The target is a DUF1059 domain-containing protein from Actinomycetota.

Target sequence: MSPDGDAPKELEFHYVLDCPCGTTLTGDTEDDIVDVSFAHLREKHPDMADDYERDHILFMARRVVKR

Starting binder sequence: SLLPVIYVDSPGQIARVIKRAAERRENVIILWEKDDDIPVRVRVVVSGSTIRLNFDIRAREEERENLKRAFRLMIRMLLRPEERIEASFRFRNQ

Predicted complex (target, then binder):
């Protein structure tokens, strides 16, 4: 049986969010960056934390290939 | 009157230019340039303690409400609570 020609798992990526406050946040998955971002919001931006939703976090985040 | 134009390539840069303009009390136009297009234009006008932001955004109809909310949340994070922010949004078709 021939090996699979597609090995999409060779590349690894993670998520990066540059908060406007200057903090850079990272997460290995969408759930990770969302969790880290809410923790950051609760600690550093408590007046806004309850207004954010998952989709807002993912809009601000970008997917970056790990090296 | 003509305002300085600043080009950016990410949402975080929009936020940081707005914050700098507010701190320096400067009026500017921000153009988010992507793929030889300008999907977002922001006019920033600083007057007293009020920061006026006029967004002009290219977006599909179904995306508009979520984008407006995302930008409003970004703006609230940028500025100190004692500053008053007035944001307006105009959308262009894709």
């Amino acid at each position: 049986m021939s090996p699979d020609g597609d090995a999409p798992k060779e590349l690894e990526f993670h998520y990066v969010l540059d908060c406007p406050c200057g903090t850079t946040l990272t997460g290995d998955t969408e759930d990770d960056i969302v969790d880290v971002s809410f923790a950051h919001l609760r600690e550093k931006h408590p007046d806004m934390a309850d207004d954010y939703e998952r989709d807002h976090i993912l809009f601000m985040a970008r997917r970056v290939v790990k090296r | 009157s003509l305002l300085p134009v600043i080009y950016v390539d990410s949402p975080g840069q929009i936020a940081r230019v707005i914050k700098r303009a507010a701190e320096r009390r400067e009026n500017v136009i921000i153009l988010w340039e992507k793929d030889d297009d300008i999907p977002v234009r922001v006019r920033v006008v600083v007057s007293g303690s009020t920061i006026r932001l006029n967004f002009d955004i290219r977006a599909r109809e179904e995306e508009r409400e979520n984008l407006k909310r995302a930008f409003r949340l970004m703006i609230r994070m940028l500025l100190r609570p004692e500053e008053r922010i007035e944001a307006s949004f105009r959308f262009r078709n894709q």

Every structure and outcome here comes from a prediction model, so the effects on binding are informed guesses that have not been measured.

What happens when A70E and L78E put two negative charges on the binder's second helix? The starting design has no reliable placement on the target, so neither old residue has known partners. The pair ranks lower, and both swaps are dropped. The variant's placement is just as uncertain, leaving no contacts to explain the decline.

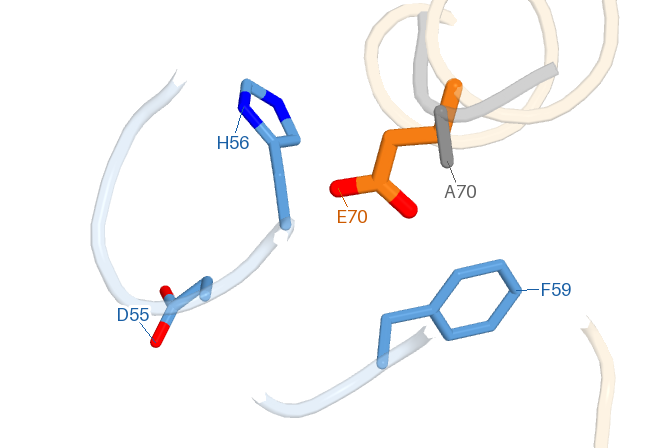
A70E near the target's D55, H56 and F59, with the old side chain in gray, the new one in orange and target residues in blue. Each close-up shows one of several predicted models, with close polar atoms joined by dashes; some don't hold up in repeat predictions, and the text doesn't count them.

How about R16N, which trades a long, charged side chain on the binder's first helix for a short, neutral one? R16 has no dependable contacts at this stage. Predicted binding is about the same, and the swap is set aside. The model still cannot settle on a pose.

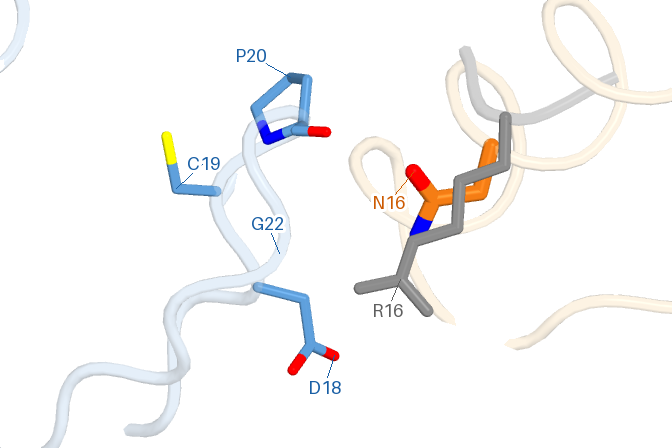
R16N with the target's D18, C19, P20 and G22.

Does an acid at binder position 66 matter? N66E changes a second-helix residue whose partners are likewise unknown. The ranking holds level, so the starting sequence remains the working design. With the pose unresolved, this trial says little about the position.

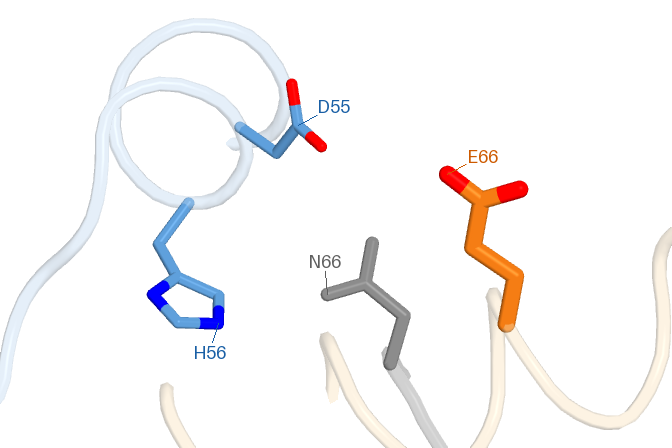
N66E with the target's D55 and H56.

What does M74N do? It replaces a flexible, hydrophobic methionine on the second helix, again without assignable contacts, with a compact amide. Predicted binding is far stronger, and this becomes the working design. The binder now has a well-defined pose, in which N74 rests against the target's P20 and M60 and hydrogen bonds to Y52 through both side chain and backbone. Hydrogen bonds demand particular distances and angles, so they may help fix the helix in one position.

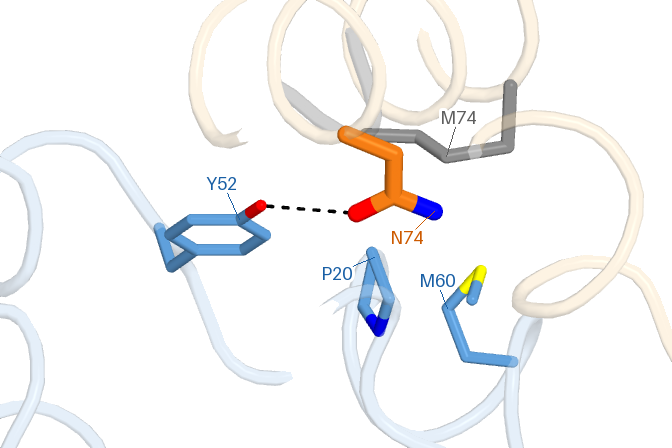
M74N with the target's P20, Y52 and M60.

Is the length of that amide important? N74Q adds one methylene to the binder residue that touches the target's P20 and M60 and bonds to Y52. The design ranks far lower, and asparagine stays. Q74 keeps the packing and one hydrogen bond to Y52, but the backbone bond disappears, and the binder's S10 loses contact with the target's D18. The longer side chain probably nudges the binder out of register.

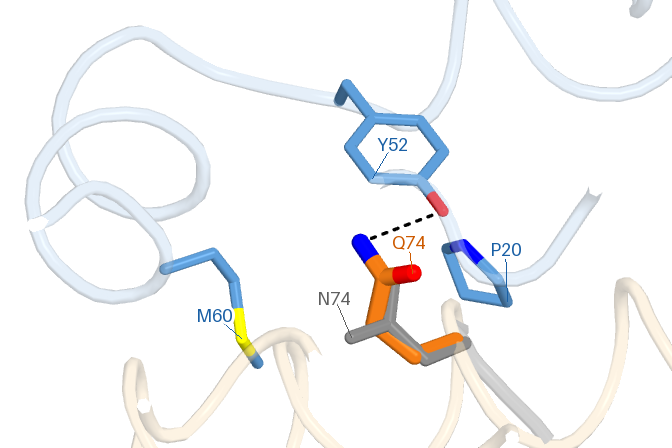
N74Q with the target's P20, Y52 and M60.

What about two aromatic swaps on the second helix, L73F and R76W? The binder's L73 lies against the target's M48, D51, Y52 and H56, with a backbone hydrogen bond to Y52, while R76 touches M48 and forms a salt bridge with D51. Together the swaps are expected to reduce affinity sharply, and neither is kept. The model can no longer place the binder with confidence. The rings may be too bulky here, though either swap could be responsible.

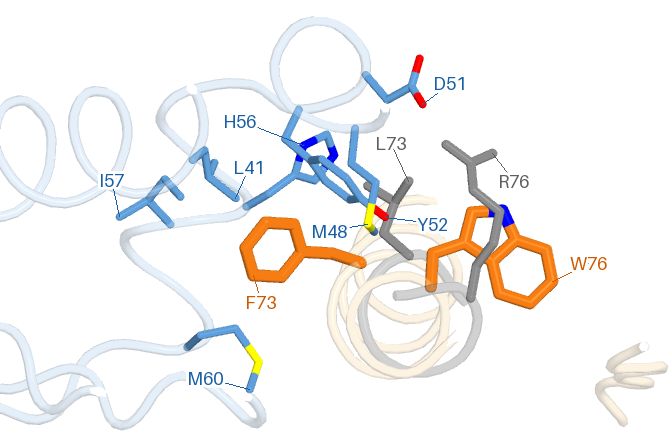
L73F and R76W with target residues including M48, D51, Y52 and H56.

How does a single ring fare? L73Y leaves R76 alone and changes only the binder's leucine beside the target's M48, D51, Y52 and H56. Predicted binding is much weaker, so the working design keeps L73. Tyrosine holds the other contacts but loses M48, and the binder's S10 moves from the target's D18 to M60 and R62. A flat ring seems unable to fill the leucine's space without shifting the binder.

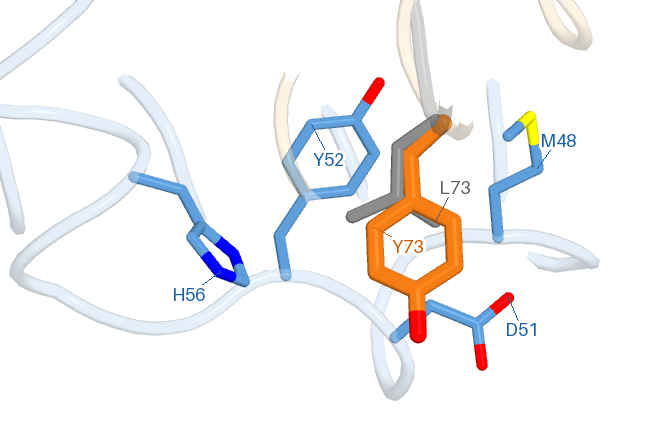
L73Y with the target's M48, D51, Y52 and H56.

Are arginine and lysine interchangeable at binder position 76? R76K keeps the positive charge of a residue that touches the target's M48 and pairs with D51. The variant ranks higher and becomes the working design. K76 still lies against M48, but the salt bridge is gone, so the contacts do not explain the gain. Evidently the model does not require that charge pair.

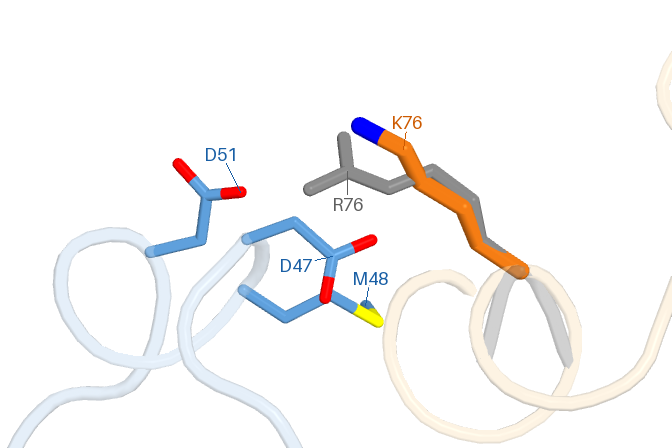
R76K with the target's D47, M48 and D51.

What if binder position 73 turns polar? L73N puts a similarly sized amide in place of the leucine, which now contacts the target's M48, D51 and Y52. The swap is expected to reduce affinity greatly and is discarded. N73 gains a hydrogen bond to the backbone of D51 and stays against Y52, but loses M48, while the binder's S10 again lets go of the target's D18. Tyrosine and asparagine both give up M48, which suggests that leucine's shape and hydrophobic reach matter more than an extra polar bond.

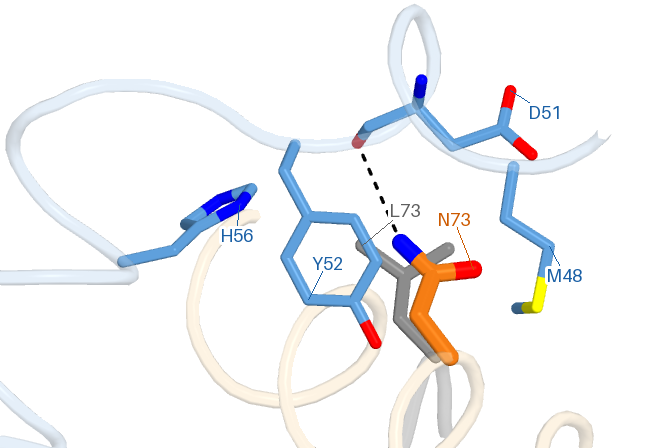
L73N with the target's M48, D51, Y52 and H56.

Next, how do K76V and M77W work together? The binder's K76 touches the target's M48, and its neighbor M77 nestles among C19, P20, H45, M48 and Y52. This combination ranks far lower, and the working design is unchanged. The pose becomes uncertain again. A rigid tryptophan may not fit where methionine can bend, and valine is a poor helix former, but this trial cannot separate the two effects.

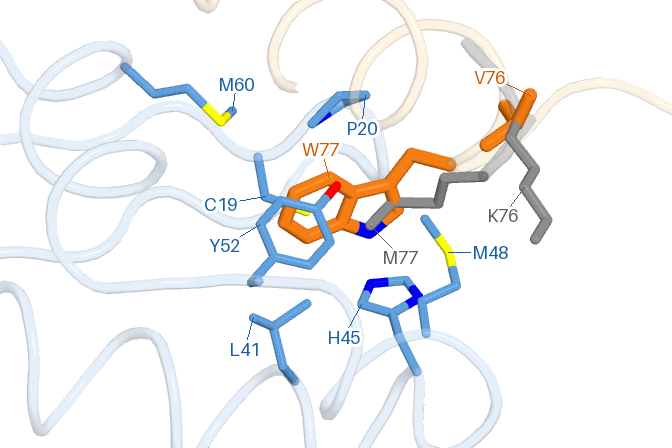
M77W and K76V with target residues including C19, P20, H45, M48 and Y52.

What comes of A70L with L78I, both aliphatic swaps on the second helix? The binder's small A70 touches the target's H56 and F59, and L78 rests on P20. Predicted binding is stronger, and both swaps enter the working design. L70 reaches Y52 and M60 as well as alanine's partners, while I78 stays on P20. On the first helix, the binder's R16 gains hydrogen bonds to the target backbone at C19 and T23. Fuller hydrophobic packing at position 70 is a plausible reason, although neither swap is tested alone.

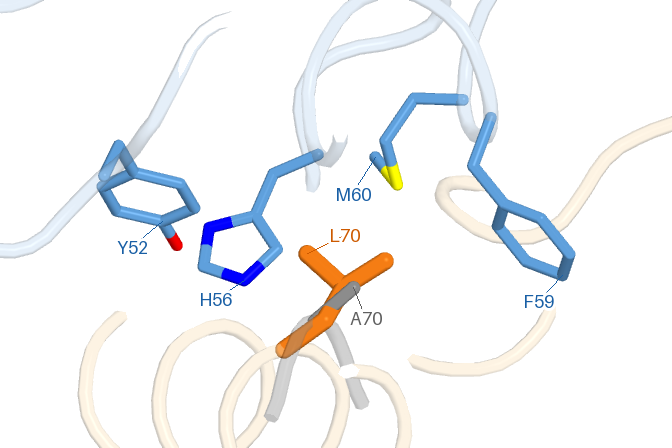
A70L with the target's Y52, H56, F59 and M60.

How much does the binder's R16 contribute now? R16Q replaces a residue that lies along the target's D18, P20 and G22, forms a salt bridge with D18, and hydrogen bonds to T24 and the backbone of C19, G22 and T23. The ranking hardly moves, and arginine stays. Q16 keeps only the bond to C19 and the contact with P20. Perhaps the lost polar interactions do little more than repay the cost of shedding water and immobilizing a long side chain.

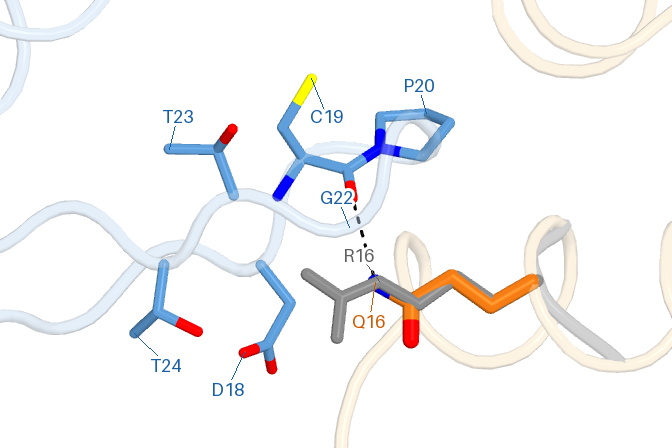
R16Q with the target's D18, C19, P20, G22, T23 and T24.

What does an imidazole ring do at binder position 66? N66H replaces an asparagine that makes side-chain and backbone hydrogen bonds with the target's H56. Predicted binding is essentially unchanged, so the swap is not adopted. H66 retains the backbone bond and lies against E53, D55 and H56. The added packing may simply offset the missing hydrogen bond.

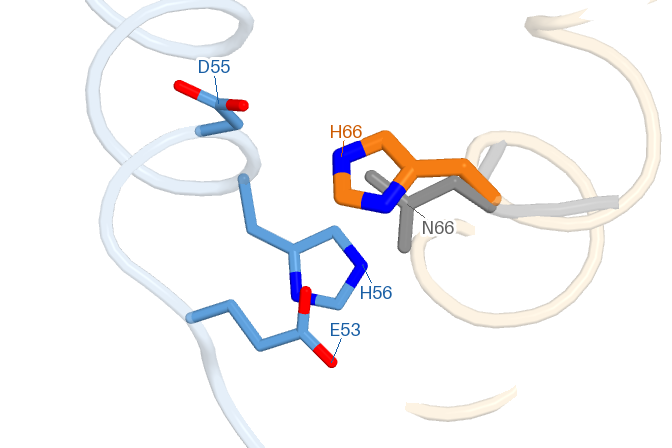
N66H with the target's E53, D55 and H56.

And a positive charge in the same spot? N66K also replaces the binder's asparagine bonded to the target's H56. It ranks about level with the working design, which keeps N66. Lysine preserves the backbone bond, touches D55 and H56, and forms a salt bridge with D55, while the binder's N74 loses its backbone bond to the target's Y52. Position 66 appears tolerant, possibly because all three residues can make the same backbone bond to H56.

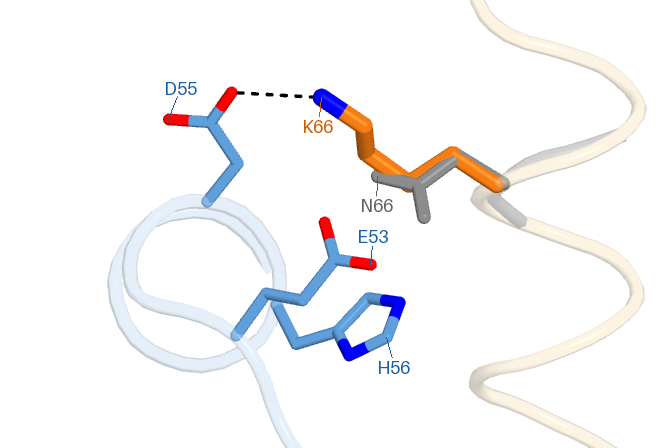
N66K with the target's E53, D55 and H56.

What is the effect of more bulk on the binder's first helix? A15L enlarges an alanine that touches the target's P20. The swap is expected to leave affinity about where it is and is not carried forward. L15 also touches only P20, although the binder's S10 gains contact with the target's R62. The extra carbons seem to find little more to bury.

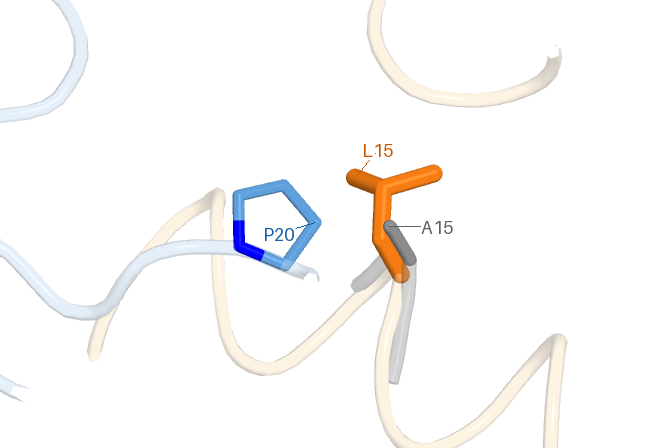
A15L with the target's P20.

How does the second helix respond to R69H and I78R? The binder's R69 only grazes the target's H56, whereas I78 sits against P20. Predicted binding is far weaker, and both swaps are dropped. H69 just brushes D51 and H56, and R78 stays on P20 while adding hydrogen bonds to the backbone of P20 and C21. Elsewhere, the binder's S10, N66 and L73 lose hydrogen bonds to the target's D18, H56 and Y52, respectively. A long, charged residue beside P20 may unseat the helix, but R69H could also contribute.

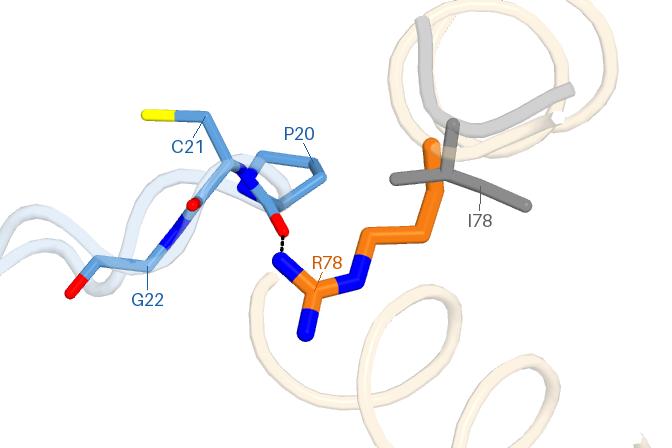
I78R with the target's P20, C21 and G22.

Does side-chain size matter at binder position 67? L67V shortens a second-helix leucine that leans on the target's F59. The two designs rank alike, and leucine stays. V67 still reaches F59, which suggests that either hydrophobic residue is enough. The binder's R16 also trades its D18 salt bridge for bonds to the target backbone at P20 and C21, another sign that its exact partners matter little.

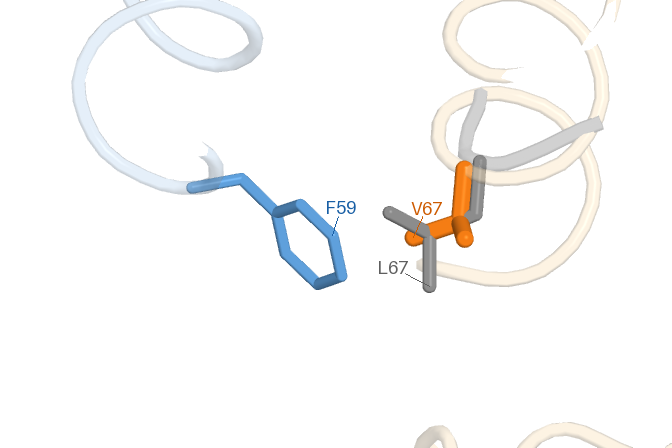
L67V with the target's F59.

The best design overall carries A70L, M74N, R76K and L78I. It ranks far higher than the start and has a confidently predicted interface.

Final binder sequence: SLLPVIYVDSPGQIARVIKRAAERRENVIILWEKDDDIPVRVRVVVSGSTIRLNFDIRAREEERENLKRLFRLNIKMILRPEERIEASFRFRNQ

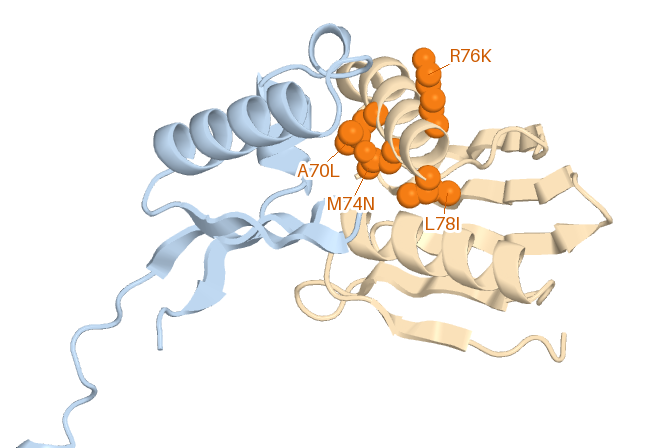
The final complex, with the target in pale blue, the binder in pale orange and the side chains that differ from the start as orange spheres.

For this target, the predictions favor a helix that covers P20, M48, Y52, F59 and M60 with closely fitted side chains. The clearest preferences are asparagine at binder position 74, hydrogen bonding to the target's Y52, and leucine at 73, reaching M48. Lysine is preferred to arginine at 76. Leucine at 70 and isoleucine at 78 are favored as a pair, and flexible M77 fills the space between the target's P20, H45 and Y52, though it is never changed alone. The binder's L67, F71, P11 and W32 complete the cover over the target's F59, while positions 15, 16, 66 and 67 tolerate the alternatives tried.

The predictions argue against lengthening the amide at 74 or putting tyrosine or asparagine at 73. Aromatics at 73 and 76, valine at 76 with tryptophan at 77, and histidine at 69 with arginine at 78 also rank poorly, though only as pairs. Here the model appears to value fit in the middle of the second helix more than extra salt bridges or hydrogen bonds around its edges.